# Nanobody variants against an OmpA-like domain from Legionellales

A tryptophan near the end of a helix is the most distinctive feature of this site. Large, flat and mostly nonpolar, it lies beside a loop of polar and charged residues, which leads into a short strand rich in aromatic side chains. The target is an OmpA-like domain-containing protein from Legionellales, and the binder is a nanobody. Structures and outcomes here are all computed, not measured: the effects are plausible predictions of a structural model that no experiment has checked.

Target sequence: MQKRLETQGVRVITIGQNYLISIPAAAVFANNSPRVRWESYGLLNDVACYLKQFRKVAVNVNAFTGKCVSPPRDLALTAARSRAVADYLWSQNIDSRFIFTHGLGSDKPILALVKKGDQSINSRIEITFRDEVA

Starting nanobody: QVQLQESGGGLVQAGGSLRLSCAASGRIDSNYAMGWFRQAPGKEREFVAAILWYSGPTNYADSVKGRFTISRDNAKNTVYLQMNSLKPEDTAVYYCAAGYNVRREEYVDYWGQGTQVTVSS

Folding the sequences together gives this model.
Amino acid sequence: MQKRLETQGVRVITIGQNYLISIPAAAVFANNSPRVRWESYGLLNDVACYLKQFRKVAVNVNAFTGKCVSPPRDLALTAARSRAVADYLWSQNIDSRFIFTHGLGSDKPILALVKKGDQSINSRIEITFRDEVA
Amino acid sequence: QVQLQESGGGLVQAGGSLRLSCAASGRIDSNYAMGWFRQAPGKEREFVAAILWYSGPTNYADSVKGRFTISRDNAKNTVYLQMNSLKPEDTAVYYCAAGYNVRREEYVDYWGQGTQVTVSS
Repeated sequence: MQKRLETQGVRVITIGQNYLISIPAAAVFANNSPRVRWESYGLLNDVACYLKQFRKVAVNVNAFTGKCVSPPRDLALTAARSRAVADYLWSQNIDSRFIFTHGLGSDKPILALVKKGDQSINSRIEITFRDEVA
Repeated sequence: QVQLQESGGGLVQAGGSLRLSCAASGRIDSNYAMGWFRQAPGKEREFVAAILWYSGPTNYADSVKGRFTISRDNAKNTVYLQMNSLKPEDTAVYYCAAGYNVRREEYVDYWGQGTQVTVSS
């Protein structure tokens, strides 16, 4: 399962029992949209299937954008994106008591010139949880 | 504090329809799911259906998929279960449930008192 995720641009990072699944926003959403693309549901199904292997109390779905347009817009977009992913994971019966969402925007405003086109790599969904081994 | 009150149970012939209601009193967390479990005599309580309170996505047990529909009216703090094409095996006490994830019984934070549904042959 993890290899199938990695071929689709997903990264899985593990530190002890803590997991971080990083999904490029472009793999899930169209530009500047909180709507899950129809062709991305296969990827989200693979993510849901991967999550089912673990005992967990809480799953955090965090969304980030790489390009700072304006803080209110960046926060609104990332909040909507995290909600869309979390709602889909919930509908796929992931085994977690809690599913939390956070729209984290683009962090701080950039005072220097922003390079064209390179900000897309920072747009992502991060899913974090702790594997609660019985 | 949340209190849940079911209504709409009763006796119905096989193939018939019934609509259950669950009214919530008190404040419901916008991240909560609400849903239904059922328990037949001598069996464990089992998941039937759930809906995310604020956003609206739904989830159904395989045994009721296509026959039952869950919906909600946020203004009335009420969730509904429309049960169509009822079978004798749907006979059970139906419980309203609320929590962040109600897919498993142990994740439920609040339960209703239950309403009896009896489906006769």

Numbering simply counts along each chain as shown, not by an antibody scheme.

In the starting model, the target tryptophan, Trp90, was met by the binder's Ala33 from CDR1 and by Ala50, Leu52, Pro57 and Asn59 from CDR2. Leu52 and Pro57 also touched Asp87, which hydrogen-bonded to Ser55, while CDR1 Asn31 hydrogen-bonded to Arg83. CDR3 covered the loop and strand: Tyr100 lay against Phe98, the Asn101 side chain hydrogen-bonded to the backbone of Ser96, and Arg103 met Asn93. Arg104 formed a salt bridge with Asp95, Asp109 formed one with Arg97, and Tyr107 reached Asp95, Ser96 and Arg97.

## 1. Tyr107Gln

This variant changed one CDR3 residue of the starting design, Tyr107, to glutamine. Computed binding went down plainly, and the starting design remained the running best. Tyr107 had hydrogen-bonded to the target's Asp95 and rested against Ser96 and Arg97. The model gave no dependable placement for Gln107, so its new contacts cannot be read. Glutamine can still form hydrogen bonds but has no aromatic ring, and the loss of that broad surface is a likely reason for the drop.

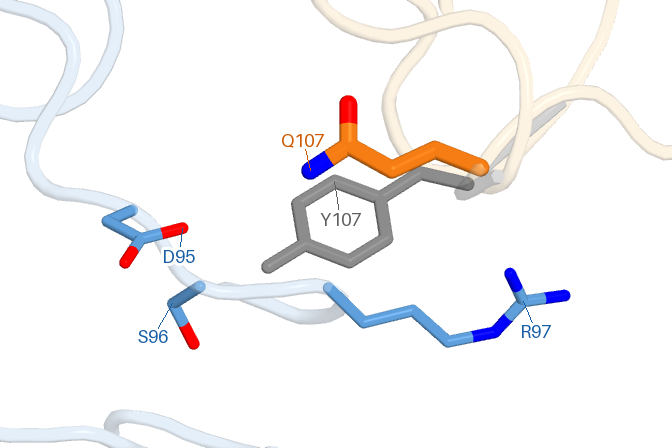
Close-up of Tyr107Gln, with the old side chain in gray, the new one in orange and the target's Asp95, Ser96 and Arg97 in blue. Dashes in these pictures mark polar contacts in a single prediction; a bond that most other predictions lack is treated as absent in the text.

## 2. Asn59Asp/Arg104Ser

Two loops changed together: Asn59 in CDR2 became aspartate and Arg104 in CDR3 became serine. The computed binding of the pair went down by a large margin, leaving the running best as it was. Asn59 had lain against Trp90 and hydrogen-bonded to Asn93 and to the backbone of Ser91, while Arg104 had paired with Asp95. Neither replacement was placed reliably. Serine is short and uncharged, so it could not keep the salt bridge, and aspartate swaps an amide for a negative charge. How much each change cost cannot be separated here.

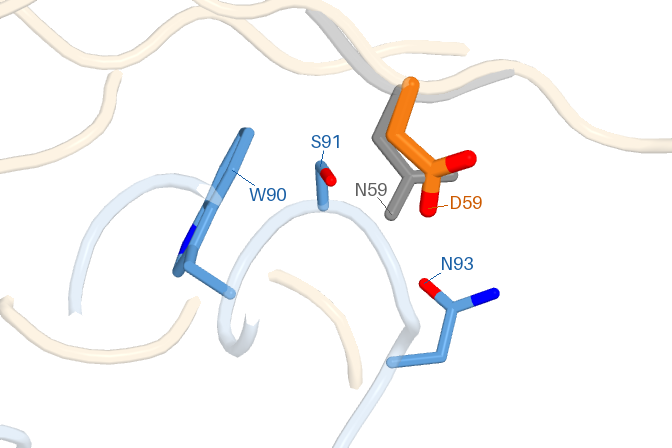
Close-up of Asn59Asp, the variant laid onto the earlier design's pose, with the target's Trp90, Ser91 and Asn93.

## 3. Arg104Tyr/Tyr107Phe

Both changes fell in CDR3, where Arg104 became tyrosine and Tyr107 became phenylalanine. Computed binding was plainly lower than for the running best, which stayed in place. The original Arg104 had paired with Asp95, and Tyr107 had touched Asp95, Ser96 and Arg97. The variant's pose was too uncertain to show what replaced those contacts. Tyrosine cannot supply arginine's positive charge, and phenylalanine keeps the ring but loses the hydroxyl. Either loss might have contributed, and the pair does not say which mattered more.

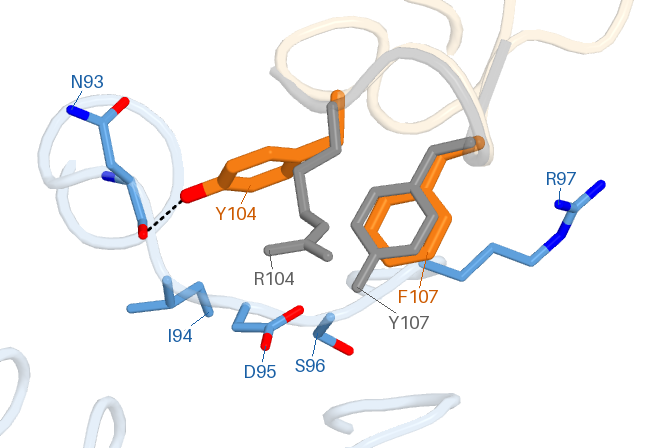
Close-up of Tyr107Phe and Arg104Tyr, with the target's Asn93, Ile94, Asp95, Ser96 and Arg97.

## 4. Asn101Asp

Here Asn101, in CDR3, became aspartate in an otherwise unchanged starting design. Down went computed binding, and by a lot, so the change was not kept. The asparagine side chain had hydrogen-bonded to the backbone of the target's Ser96; the aspartate had no position firm enough to interpret. Since the two side chains are nearly the same size, the likely cause is chemical: the amide was lost and a negative charge took its place.

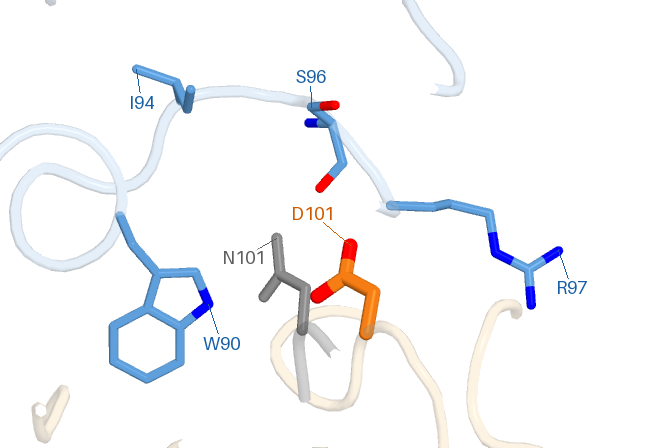
Close-up of Asn101Asp, with the target's Trp90, Ile94, Ser96 and Arg97.

## 5. Thr58Gly/Arg104Ser

This variant paired Thr58Gly in CDR2 with Arg104Ser in CDR3. It brought a large fall in computed binding, and the running best did not change. Thr58 had made only marginal contact with Trp90 and Ser91, whereas Arg104 held the salt bridge with Asp95. The model was unsure of the altered interface. Losing arginine's charge is a plausible part of the cost, but glycine also removes a side chain and may loosen the loop, so the blame stays shared.

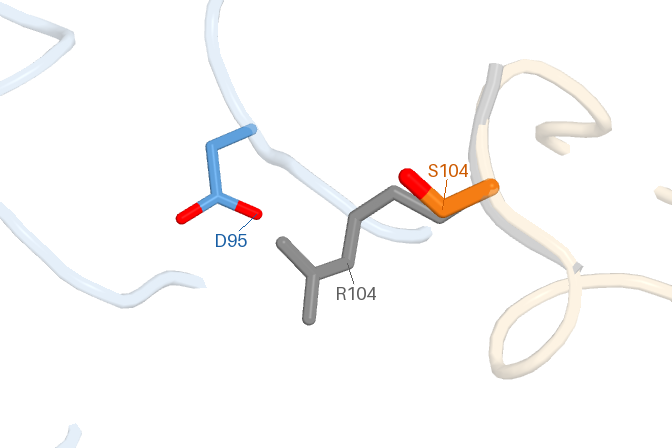
Close-up of Arg104Ser, with the target's Asp95.

## 6. Ala50Phe/Thr58Trp

Two CDR2 residues were enlarged at once, Ala50 to phenylalanine and Thr58 to tryptophan. The variant's computed binding went down sharply against the running best, which was retained. Ala50 had sat directly against Trp90, with Thr58 at the edge of the same area, touching Trp90 and Ser91 lightly. No trustworthy arrangement emerged for either new ring. A likely explanation is bulk: small side chains had let the binder come close to Trp90, and two large ones may not fit there. The variant does not show whether one alone would have been tolerated.

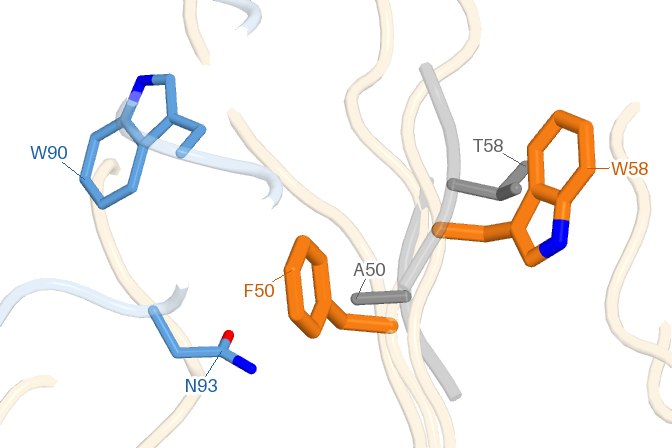
Close-up of Thr58Trp and Ala50Phe, with the target's Trp90 and Asn93.

## 7. Tyr100Phe

A single CDR3 change turned Tyr100 into phenylalanine. Computed binding held level, and the running best was left unchanged. Tyr100 had rested against the target's Phe98, and Phe100 did the same. The two side chains differ only by a hydroxyl, which probably contributed little at this spot; the aromatic ring seems to have done most of the work.

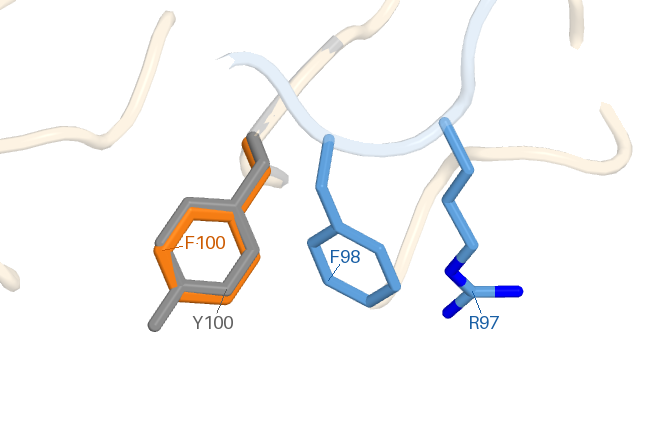
Close-up of Tyr100Phe, with the target's Arg97 and Phe98.

## 8. Leu52Asp/Pro57Val

In CDR2, Leu52 became aspartate and Pro57 became valine. Computed binding went down heavily, and neither change was carried forward. Both original residues had touched Asp87 and Trp90. The new side chains could not be located with confidence. Aspartate would put a negative charge where a nonpolar side chain had met Trp90, and close to the target's own negative Asp87, so it is the likelier source of trouble. That remains an inference, because valine arrived in the same variant.

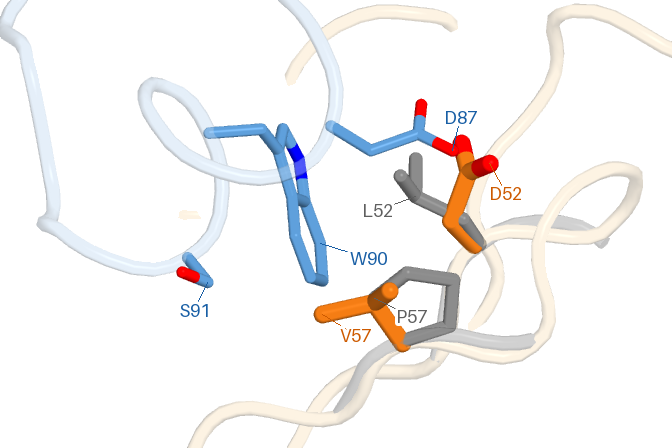
Close-up of Leu52Asp and Pro57Val, the variant laid onto the earlier design's pose, with the target's Asp87, Trp90 and Ser91.

## 9. Tyr54Arg/Pro57Val

Again in CDR2, this variant joined Tyr54Arg to Pro57Val. Computed binding went up by a large margin, and the pair became the new running best. Tyr54 had made no lasting contact with the target, whereas Arg54 lay along Arg83. Val57 kept the contacts that Pro57 had made with Asp87 and Trp90. Arg54 and Arg83 carry like charges, which should repel, so the gain cannot be put down to charge attraction between them. The long arginine did add contact surface, but the contacts do not fully explain so large an effect, nor divide it between the two changes.

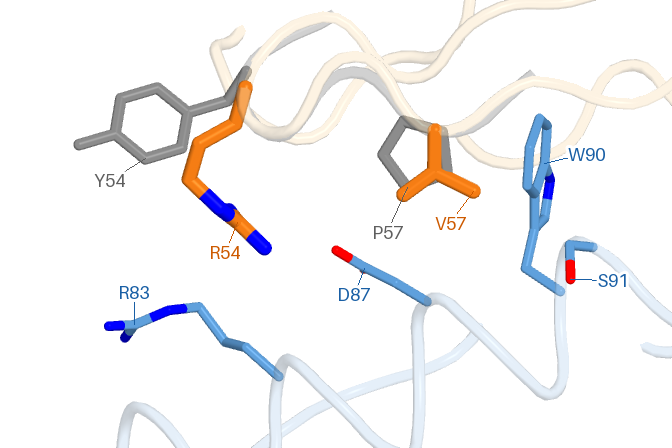
Close-up of Pro57Val and Tyr54Arg, with the target's Arg83, Asp87, Trp90 and Ser91.

## 10. Tyr100Trp

With Arg54 and Val57 in place, Tyr100 in CDR3 was changed to tryptophan. Computed binding went up plainly, and Trp100 joined the running best. The tyrosine had touched only Phe98 on the target's strand; the tryptophan reached Phe98, Ile99 and Phe100. Its larger aromatic surface probably suits this mostly nonpolar strip, and fits the earlier sign that the tyrosine hydroxyl mattered little.

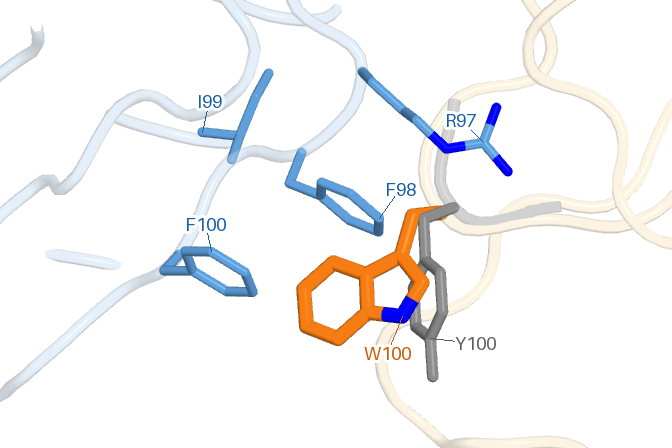
Close-up of Tyr100Trp, with the target's Arg97, Phe98, Ile99 and Phe100.

## 11. Ile51Leu/Val57Pro

This CDR2 variant changed Ile51 to leucine and returned Val57 to proline. Its computed binding went down by a wide margin, so the running best kept both isoleucine and valine. Leu51 brushed Trp90 about as lightly as Ile51 had. Pro57 still met Asp87 but no longer Trp90, a loss that may explain part of the fall. Asn59 gained a hydrogen bond to the backbone of Ser91, which evidently did not make up for it. The result is consistent with a benefit from Val57, though Ile51Leu prevents a clean reading.

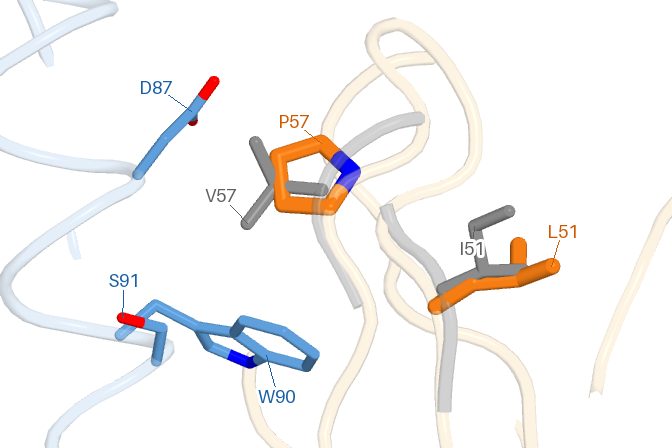
Close-up of Val57Pro and Ile51Leu, with the target's Asp87, Trp90 and Ser91.

## 12. Trp100Arg/Tyr107Leu

Two aromatic residues of CDR3 were replaced together, Trp100 by arginine and Tyr107 by leucine. The outcome was a steep drop in computed binding, with no change to the running best. Arg100 had no stable contact where Trp100 had covered Phe98, Ile99 and Phe100. Leu107 touched only Arg97, giving up Asp95 and Ser96. Elsewhere, the salt bridge between Asp109 and Arg97 disappeared, as did the hydrogen bond from the Glu106 backbone to Arg97 and Ala33's contact with Trp90. New contacts from Asn59 to Ser91 and from Asn101 to Trp90 did not compensate. Loss of aromatic surface is the likely common thread, though the two changes cannot be weighed separately.

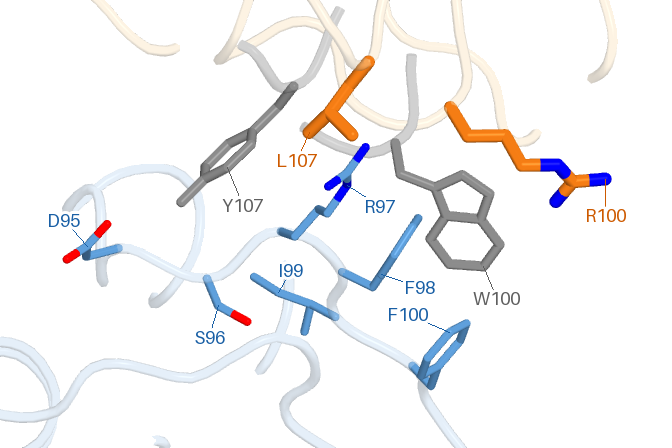
Close-up of Tyr107Leu and Trp100Arg, with the target's Asp95, Ser96, Arg97, Phe98, Ile99 and Phe100.

## 13. Thr58Glu

Thr58, at the edge of the CDR2 contact, became glutamate. Computed binding was essentially unmoved, and threonine stayed in the running best. Like Thr58, Glu58 only grazed Trp90 and Ser91. In CDR3, the binder's Arg104 now came near the target's Arg55, a like-charge approach with no obvious benefit. A side chain this marginal probably has little influence, even when its charge changes.

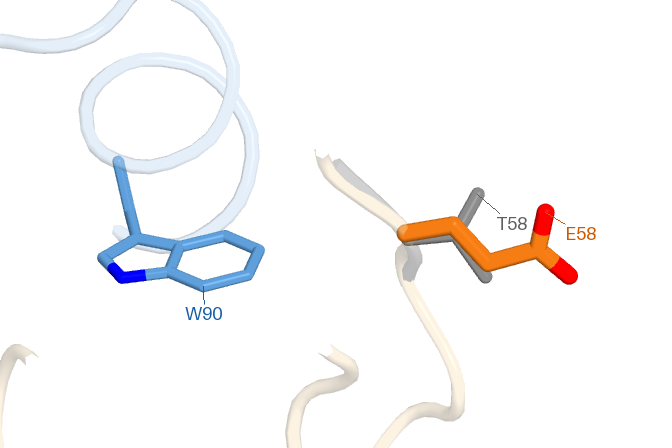
Close-up of Thr58Glu, with the target's Trp90.

## 14. Arg104Asn/Tyr107Trp

In CDR3, Arg104 became asparagine and Tyr107 became tryptophan. Computed binding went up plainly, and both changes entered the running best. Asn104 had no steady partner, so the salt bridge with Asp95 was gone. Trp107, however, lay against Asp95, Ser96 and Arg97, although without tyrosine's hydrogen bond to Asp95. Asn101 gained a hydrogen bond to Trp90 and contact with Arg97, while Ala33 lost touch with Trp90 and the Glu106 backbone lost its hydrogen bond to Arg97. The broader ring at position 107 is a reasonable explanation for the gain, but the pair was never split.

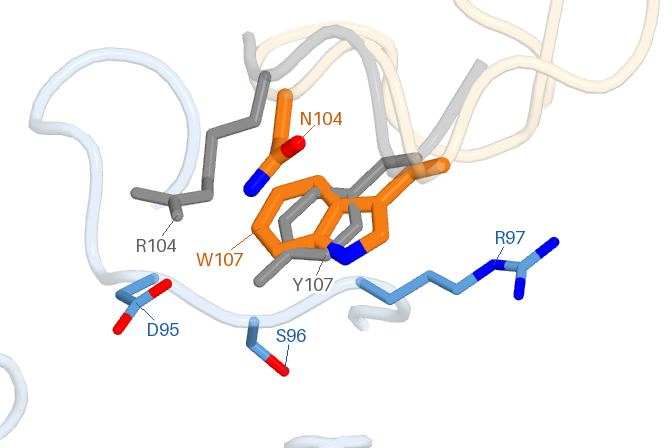
Close-up of Tyr107Trp and Arg104Asn, with the target's Asp95, Ser96 and Arg97.

## 15. Ala50Phe/Arg103His

This variant combined Ala50Phe in CDR2 with Arg103His in CDR3. Computed binding went down severely, and the running best stood. Ala50 had been in contact with Trp90, and Arg103 had hydrogen-bonded to Asn93 and lain against it. The predicted pose was too doubtful to reveal the new contacts. Phenylalanine may be too bulky beside Trp90, and histidine is shorter than arginine; either could have hurt.

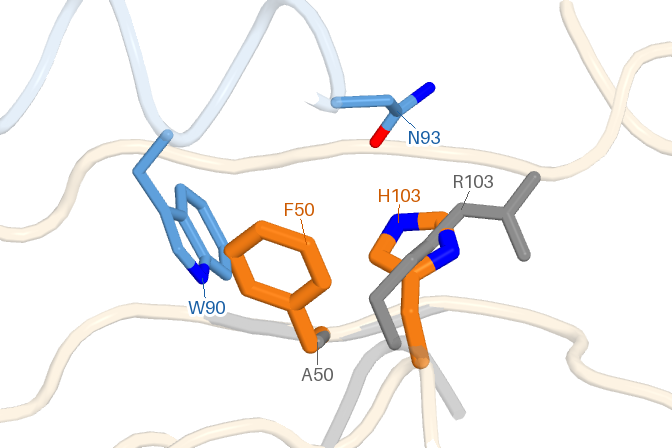
Close-up of Arg103His and Ala50Phe, the variant laid onto the earlier design's pose, with the target's Trp90 and Asn93.

## 16. Arg54Lys/Asn59Asp

Two CDR2 residues changed, Arg54 to lysine and Asn59 to aspartate. A large decrease in computed binding followed, and the running best kept its arginine and asparagine. Arg54 had lain along Arg83, while Asn59 had touched Trp90 and hydrogen-bonded to Asn93. Neither substitute could be placed securely. Lysine keeps the positive charge, so the replacement of an amide by a negative charge at position 59 is the more drastic change. It is a plausible main cause, but not an isolated one.

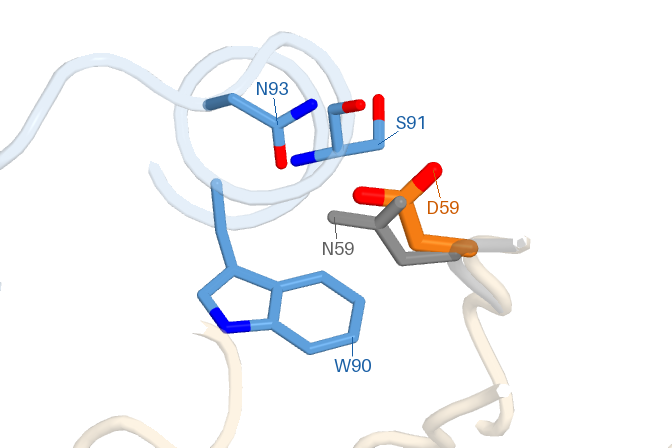
Close-up of Asn59Asp, the variant laid onto the earlier design's pose, with the target's Trp90, Ser91 and Asn93.

## 17. Leu52Phe/Trp100Tyr

This variant put phenylalanine at position 52 in CDR2 and returned Trp100 in CDR3 to tyrosine. Computed binding went down by a large amount, and the running best was unchanged. Phe52 still met Trp90 but lost Asp87; Tyr100 kept Phe98 but lost Phe100. Arg54 also came away from Arg83, and a new hydrogen bond from Asn59 to the backbone of Trp90 did not offset these losses. The reduced contact at both positions probably contributed, in unknown shares.

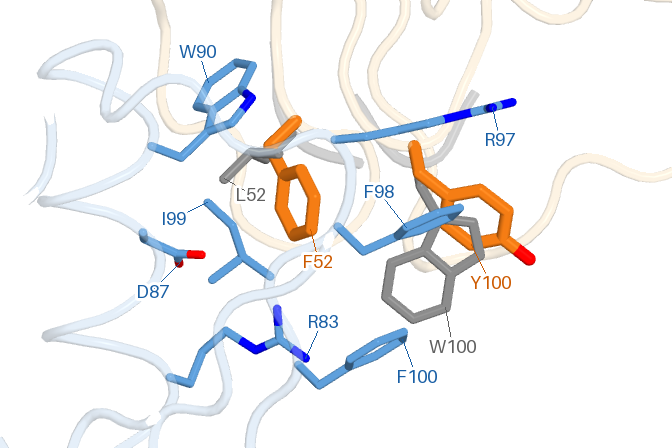
Close-up of Trp100Tyr and Leu52Phe, with the target's Arg83, Asp87, Trp90, Arg97, Phe98, Ile99 and Phe100.

## The overall best

The best design overall was the variant from trial 14, which carried Tyr54Arg, Pro57Val, Tyr100Trp, Arg104Asn and Tyr107Trp. Its computed binding was far higher than that of the starting design, and its interface was modelled with confidence. Whether it binds in reality is unknown.

Final nanobody: QVQLQESGGGLVQAGGSLRLSCAASGRIDSNYAMGWFRQAPGKEREFVAAILWRSGVTNYADSVKGRFTISRDNAKNTVYLQMNSLKPEDTAVYYCAAGWNVRNEEWVDYWGQGTQVTVSS

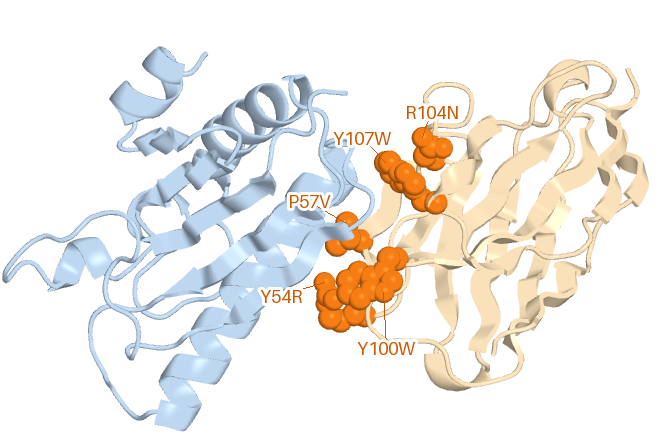
The whole final complex, with the target in pale blue, the binder in pale orange and the side chains that differ from the start as orange spheres.

## What this target wants from a binder

The predictions favored a CDR2 that lies closely against Trp90. Position 50 appeared to need a small side chain: both variants with phenylalanine there fell sharply, though each carried a second change. Position 52 favored leucine over aspartate or phenylalanine, again only in paired tests. Valine at 57 featured in the large gain, but also in a losing pair with Leu52Asp, so its benefit depended on its surroundings. Arginine at 54 was favored alongside that valine, for reasons the contacts leave partly open. Asparagine looked best kept at 59, since both pairs containing aspartate there lost heavily. Position 58 mattered less, as glutamate was tolerated, although glycine and tryptophan appeared in losing pairs.

In CDR3, the clearest preference was for a broad aromatic side chain at 100, facing Phe98 and its neighbors: phenylalanine matched tyrosine, and tryptophan improved on it. At 107, glutamine alone was harmful, and tryptophan appeared in a winning pair. Phenylalanine there lost alongside Arg104Tyr, so a ring may not be sufficient by itself. Asparagine at 101 was favored firmly over aspartate. Arg103, which held Asn93, was best left alone on limited evidence. The salt bridge from Arg104 to Asp95 looked dispensable once Trp107 was present, even though other replacements at 104 had come with losses.

Taken together, the predictions favored aromatic surface over the strand and loop, small or nonpolar side chains against Trp90, and amides at positions 59 and 101. They advised against bulk at 50 and against new negative charge at 52, 59 or 101.